Engineer: The target is a PadR family transcriptional regulator.

Target sequence: MVLRYLVLGLLTVRPMTGYDLKRAFDSSVRHFWAADRSQLYRTLAAIVEAGLAEVEVVPQESYPDRKVHTITDAGRAALRGWLASPLAPEDSREPFLGRLFFADQLDDDGVAGLLAARRALAEETVATLTAEEERVAAVLAGGGPDADRVRGTRGLALRLATLRHGLAHARTELAWLDETEREVLA

Starting binder sequence: MGSLAAFFAFFVFFEAGGYNDESLRSFYEVVLEAIRALPSATREDLEDVEFFYRFFLEDLRRRQ

Here is the predicted structure of the unmutated complex.
């Protein structure tokens, strides 16, 4: 299960509570992987049960105990093993294509509306991710000697590649929509 | 949604290593200023910058 390994990846940074993990998750991998609080907490519990992380319970007077999770050596090995493992084909489901495949059941205005709705979503994605690229670039450009040391790191390059992947897909979607609109609405 | 800019800034800074209380605070102030200057900045962006600063400050203090 991919979520297990994304959580282990975040735990390599430092020990985290479930709250810390949710915040870090939403500010990092969320742009390509969705998980709600319930999924994350169940995954943490499974990771602890499997010995991939340890939990330290810090008692609190009037609130539930604070649970701090620390990755173990077994957890690090499991993460590295998954990262190095062969890629398998992924199952793919495309709800929009399901609609488009049978869109001859709509009139011309209906088809145009379906395609326009898809375009709006793709344009929103491009705008959102482009703004994120600009924010990252601005932060790194302003950072002085410490920023100079980090701009060339492999970690930055890899994380930026996941962002660029999202942009590339959204831009390809827009190009495909241009072609499809010309072919089916002419 | 969280701020990818805050995450990238601090996690990249953390991976570079060699930071102390002074350099981490200096980097935090640079990040905060850069985000505030952007027209698209939200309150959540600023809260995430603060969160990650405290996140790494706590880690630094624990190691000492």
């Amino acid at each position: 299960m991919v979520l297990r390994y994304l959580v282990l990846g975040l735990l390599t940074v430092r020990p985290m509570t479930g709250y810390d993990l949710k915040r870090a998750f939403d500010s990092s991998v969320r742009h390509f992987w969705a998980a709600d609080r319930s999924q994350l907490y169940r995954t943490l519990a499974a990771i602890v049960e499997a010995g991939l992380a340890e939990v330290e319970v810090v008692p609190q007077e009037s609130y539930p105990d604070r649970k701090v999770h620390t990755i173990t050596d077994a957890g690090r090995a499991a993460l590295r093993g998954w990262l190095a493992s062969p890629l398998a084909p992924e199952d793919s489901r495309e709800p929009f294509l399901g609609r488009l495949f049978f869109a001859d059941q709509l009139d011309d205005d209906g088809v145009a509306g379906l395609l326009a709705a898809r375009r709006a979503l793709a344009e929103e994605t491009v705008a959102t991710l482009t703004a994120e690229e600009e924010r990252v670039a601005a932060v790194l450009a302003g950072g002085g000697p410490d920023a100079d040391r980090v701009r060339g790191t492999r970690g930055l390059a890899l994380r930026l590649a996941t962002l660029r992947h999202g942009l590339a897909h959204a831009r390809t979607e827009l190009a495909w929509l241009d072609e499809t609109e010309r072919e089916v609405l002419a | 949604m969280g701020s990818l800019a805050a995450f990238f800034a601090f996690f990249v800074f953390f991976e570079a290593g060699g930071y102390n209380d002074e350099s981490l605070r200096s980097f935090y102030e640079v990040v905060l200023e850069a985000i505030r200057a952007l027209p698209s900045a939200t309150r959540e962006d600023l809260e995430d910058v603060e969160f990650f600063y405290r996140f790494f400050l706590e880690d630094l203090r624990r190691r000492q």

Analyst: All structures and effects on binding here are a model's predictions, presumably reasonable but not measured.

Engineer: The binder's F8, in helix 1, rests against the target's V136, R159 and L160. Would F8→Y disrupt binding?

Analyst: No, predicted binding looks undisturbed. Tyrosine keeps those contacts, reaches target L156 and hydrogen-bonds to the backbone of R159. The shared aromatic ring probably does most of the work. The working design keeps F8.

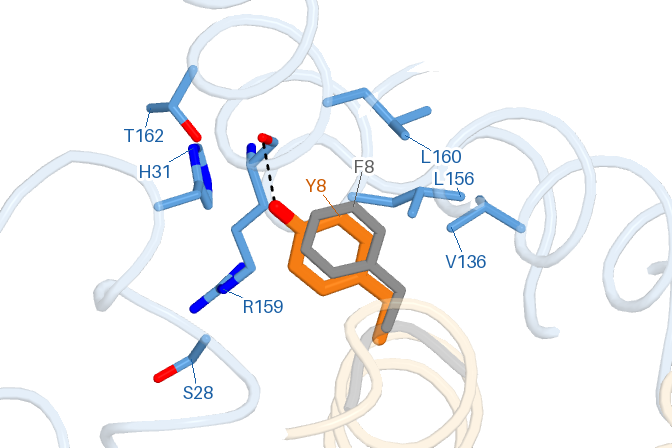
F8→Y beside target V136, L156, R159 and L160, with the old side chain gray, the new one orange and target residues blue. Here and below, any dashes link polar atoms that lie close in one sampled model; only those that persist from model to model count as bonds in the text.

Engineer: A41, in a binder loop, has no steady contact with the target. If A41→T were built, would it beat the working design?

Analyst: Most likely, yes: predicted binding improves, and T41 is carried forward. Threonine only grazes target R135, and helix 2 loses some packing, so the contacts don't explain the gain.

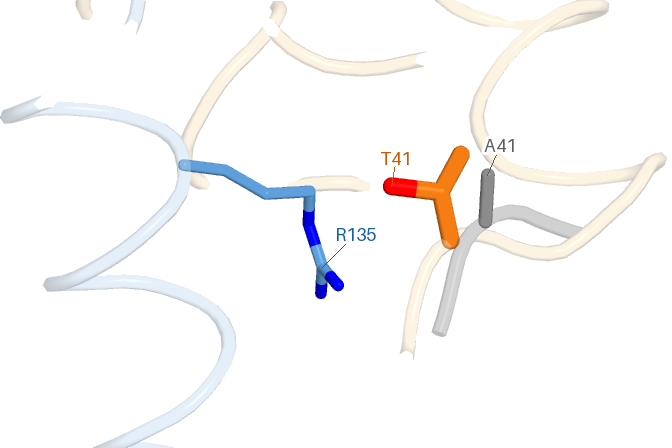
A41→T near target R135.

Engineer: Binder D45, in helix 3, forms a salt bridge with target R135 but lies near the like-charged E132. What is the expected effect of D45→W?

Analyst: It is expected to diminish binding greatly, so D45 stays. The modelled complex is too uncertain to read new contacts from. Plausibly, a bulky neutral ring fits poorly and cannot replace the charge pairing.

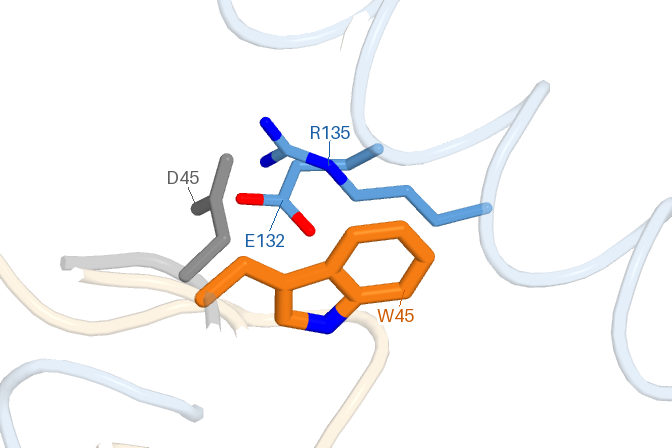
D45→W with target E132 and R135.

Engineer: E15, in the binder's first helix, makes a salt bridge with target R159. What's the verdict on E15→R?

Analyst: Unfavorable: weaker predicted binding, so E15 remains. Arginine merely brushes target T12, the bridge disappears, and binder F8 loses some packing. Placing a positive charge near R159 probably causes repulsion.

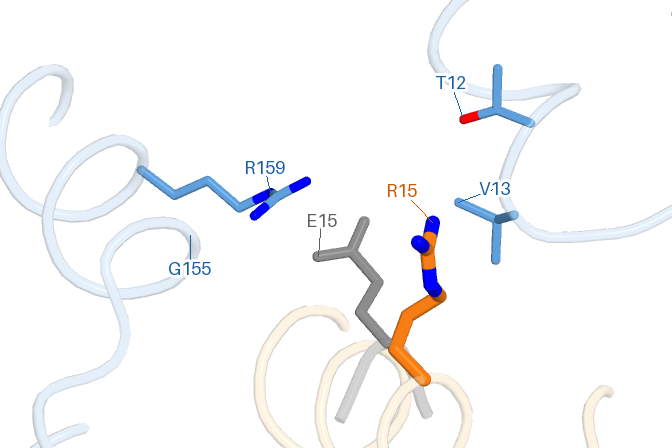
E15→R among target T12, V13, G155 and R159.

Engineer: Binder L4, in helix 1, nestles against target S28, H31 and E132, with a backbone hydrogen bond to E132. Should L4→R count as a gain-of-binding variant?

Analyst: No, it is predicted to lose binding, and L4 stays. Arginine hydrogen-bonds to target H31 and trades S28 for S27, while binder S3 loses its backbone bond to S27. The site seems to suit compact hydrophobic packing better than a long, charged chain.

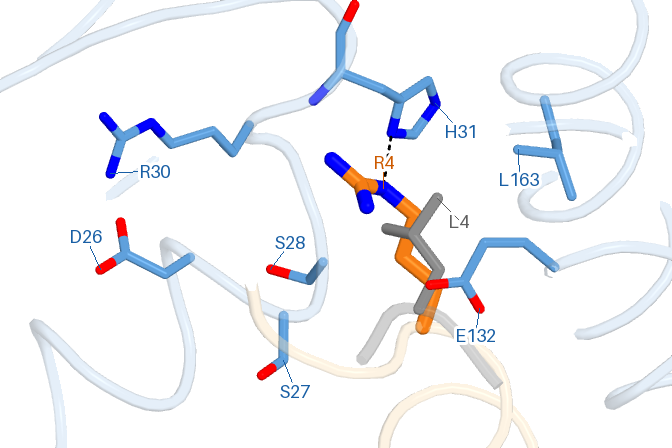
L4→R beside target S27, S28, H31 and E132.

Engineer: Binder I35, in helix 2, leans on target R135. Would I35→F disrupt binding?

Analyst: No, it enhances predicted binding, and F35 joins T41 in the working design. Phenylalanine touches both R135 and V139 on the target, and binder S3 gains a hydrogen bond to target E132. The larger ring likely fills the space against this target helix better.

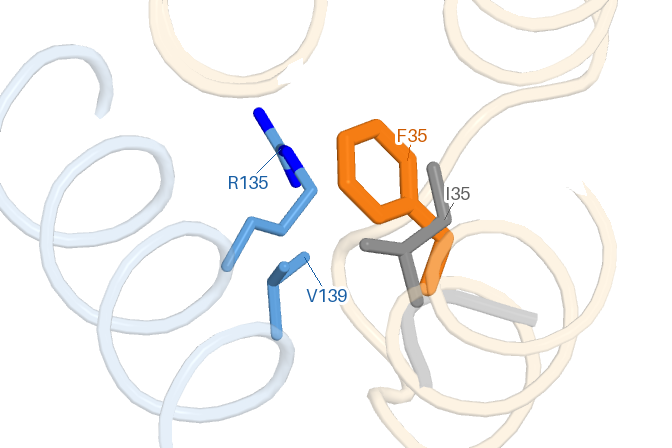
I35→F with target R135 and V139.

Engineer: Back in the binder loop, T41 just skims target R135. Would a T41→Q variant outperform the working design?

Analyst: Probably not; it is predicted to fall far short, so T41 is kept. Glutamine also hardly touches R135, while binder S40 now bonds to that arginine through its backbone. These small shifts don't explain so large a loss, though the loop may accommodate a longer side chain poorly.

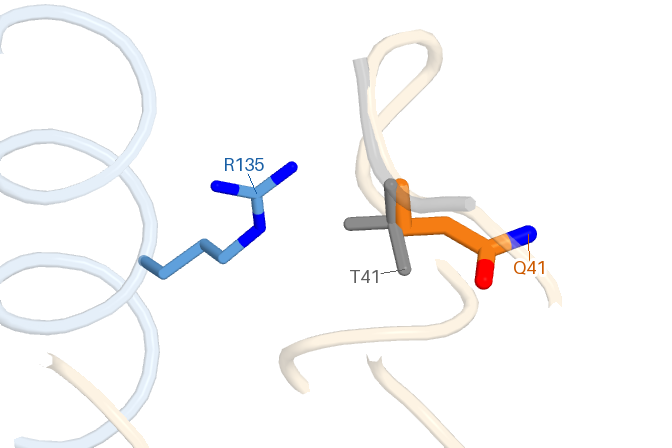
T41→Q near target R135.

Engineer: Binder F13, in helix 1, lies against target D146 and V150. Briefly, what should F13→V do to binding?

Analyst: It is expected to have no real effect, and F13 stays. Valine holds on to V150 but loses D146, suggesting that a smaller hydrophobic group suffices here.

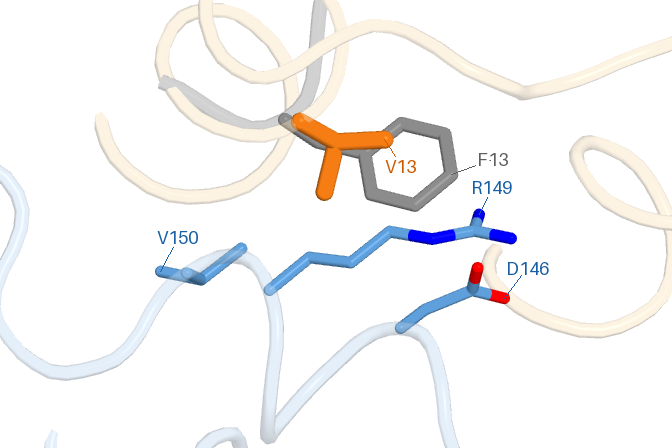
F13→V beside target D146, R149 and V150.

Engineer: In the same binder helix, F7 contacts target L10, S27 and S28. What's the binding verdict on F7→I?

Analyst: Unfavorable: modelled binding weakens, so F7 remains. Isoleucine keeps both serines and picks up target A24 but misses L10, and binder S3 loses its backbone bond to target S27. The flat ring probably fits this surface better than a shorter, branched chain.

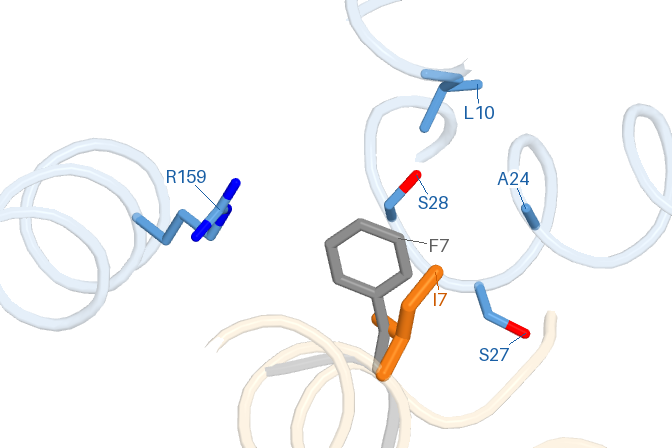
F7→I among target L10, A24, S27 and S28.

Engineer: Binder D59, late in helix 3, sits against target R14. Is D59→S a gain-of-binding variant?

Analyst: No, the prediction is neutral, and D59 stays. Serine hydrogen-bonds to R14, while binder S3 loses its backbone bond to target S27. A negative charge appears unnecessary here.

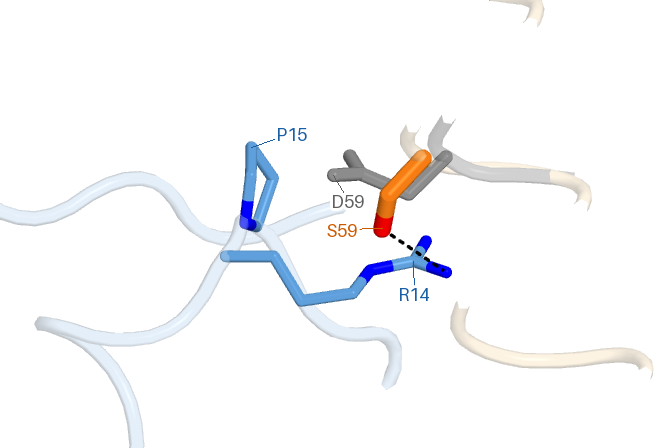
D59→S with target R14 and P15.

Engineer: Binder V12, in helix 1, touches target V150, T153 and L156. Would V12→A disrupt binding?

Analyst: No, computed binding improves, and A12 enters the working design. Alanine keeps V150 and L156 but gives up T153. Elsewhere, binder L4 reaches target S27 and binder F11 reaches target R159, although other contacts drop away. A smaller side chain may let the helix settle more comfortably.

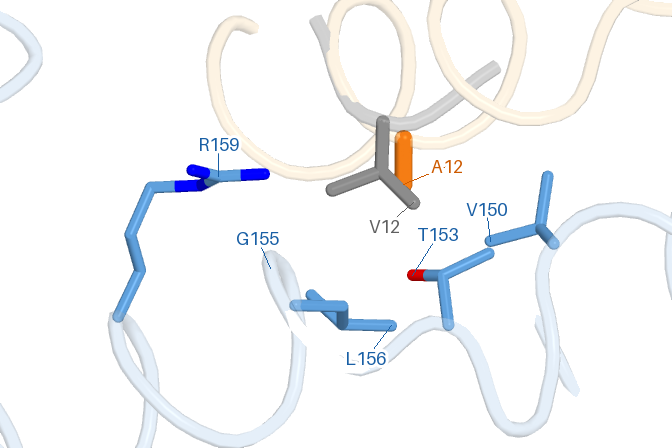
V12→A beside target V150, T153, L156 and R159.

Engineer: Binder D59 still rests on target R14. Assuming D59→P were built, would it beat the working design?

Analyst: Probably not; they are predicted to be even, so D59 is retained. Proline also contacts R14. It usually strains helices, but perhaps matters less this near the chain's end.

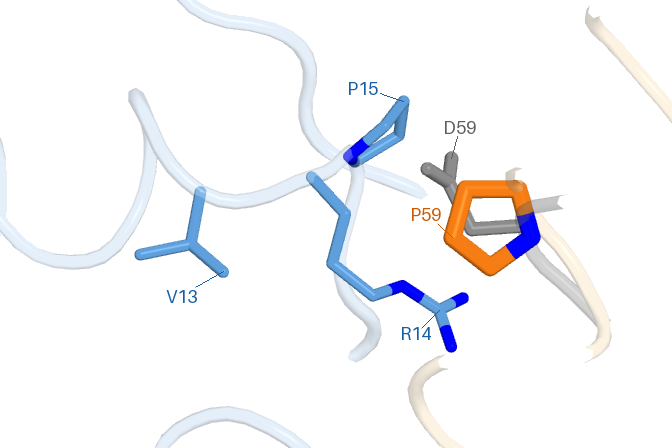
D59→P near target V13, R14 and P15.

Engineer: Binder F11, in helix 1, now contacts target V13 and R159. What effect is expected from F11→T?

Analyst: Essentially none is expected, and F11 stays. Threonine retains only V13. Binder E15 loses its salt bridge with R159, instead touching target T153 and hydrogen-bonding to the backbone of target G155, which may compensate.

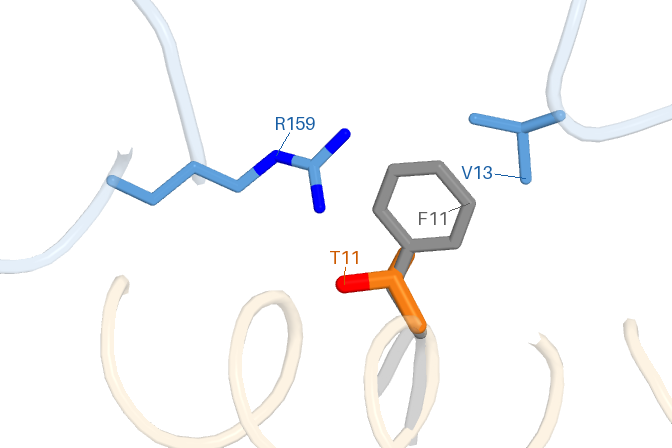
F11→T with target V13 and R159.

Engineer: Returning to binder D59, which lies against target R14, what's the verdict on D59→Q?

Analyst: Indifferent: no real change in predicted binding, so D59 remains. Glutamine keeps the R14 contact, and binder F55 trades target D20 for V13. With serine and proline also tolerated, side-chain identity seems unimportant here.

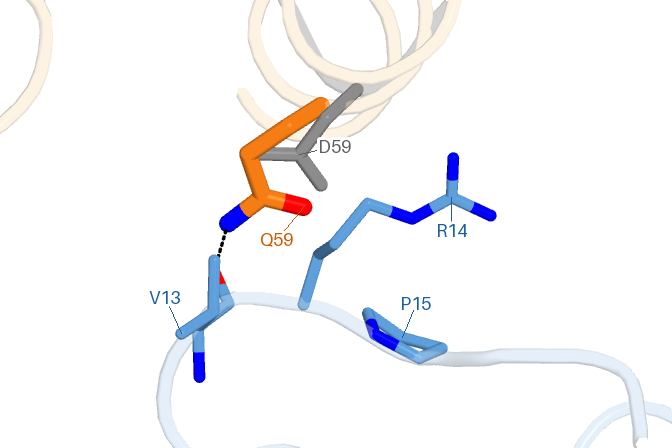
D59→Q beside target V13, R14 and P15.

Engineer: The binder's loop residue T41 has only glancing contact with target R135. Should T41→S be considered a gain in binding?

Analyst: No, predicted binding is about the same, and T41 stays. Serine grazes R135 too. Since threonine beats alanine and glutamine, and serine matches it, a small hydroxyl-bearing residue may help shape the loop.

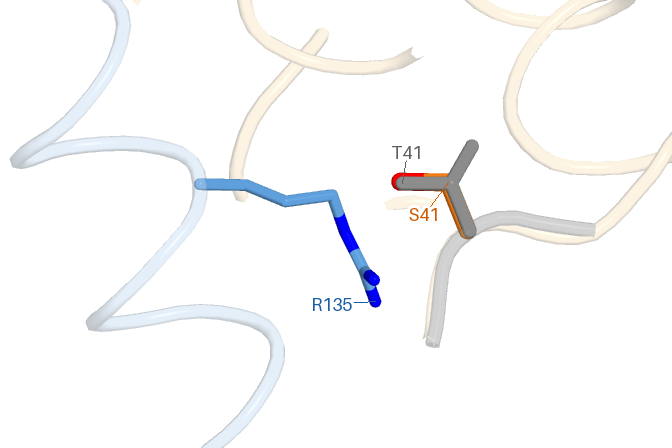
T41→S near target R135.

Engineer: Which design comes out best overall?

Analyst: The one carrying V12→A, I35→F and A41→T. It is predicted to bind far better than the start, with a confidently modelled interface.

Its sequence: MGSLAAFFAFFAFFEAGGYNDESLRSFYEVVLEAFRALPSTTREDLEDVEFFYRFFLEDLRRRQ

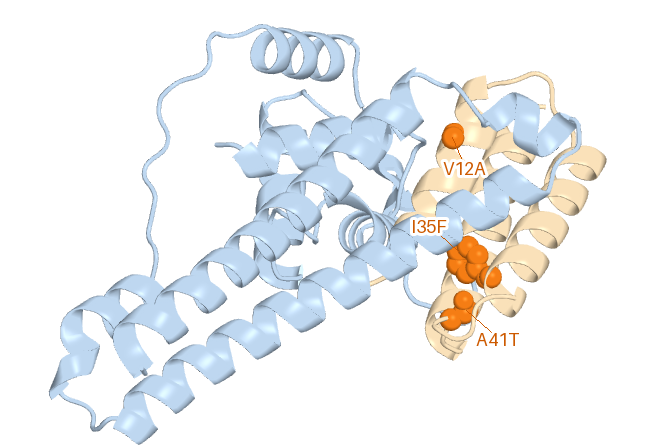
The final complex, with the target pale blue, the binder pale orange and the side chains from V12→A, I35→F and A41→T as orange spheres.

Engineer: What does this target want from a binder?

Analyst: The predictions favor hydrophobic packing supported by complementary charges. On binder helix 1, that means leucine at 4 against target S28 and H31, aromatic rings at 7 and 8, and a small alanine at 12 facing target V150 and L156. On helix 2, they favor phenylalanine at 35 across target R135 and V139, followed by threonine or serine at loop position 41.

Binder E15 and D45 pair with target R159 and R135, although the E15 bridge seems replaceable by other contacts. In helix 3, binder D48 and E58 also meet target arginines, and F51, F52, F55 and F56 add packing, but no variant tests them. Binder positions 11, 13 and 59 tolerate the changes tried.

The predictions argue against arginine at binder positions 4 or 15 and isoleucine at 7, and most strongly against glutamine at 41 or tryptophan at 45.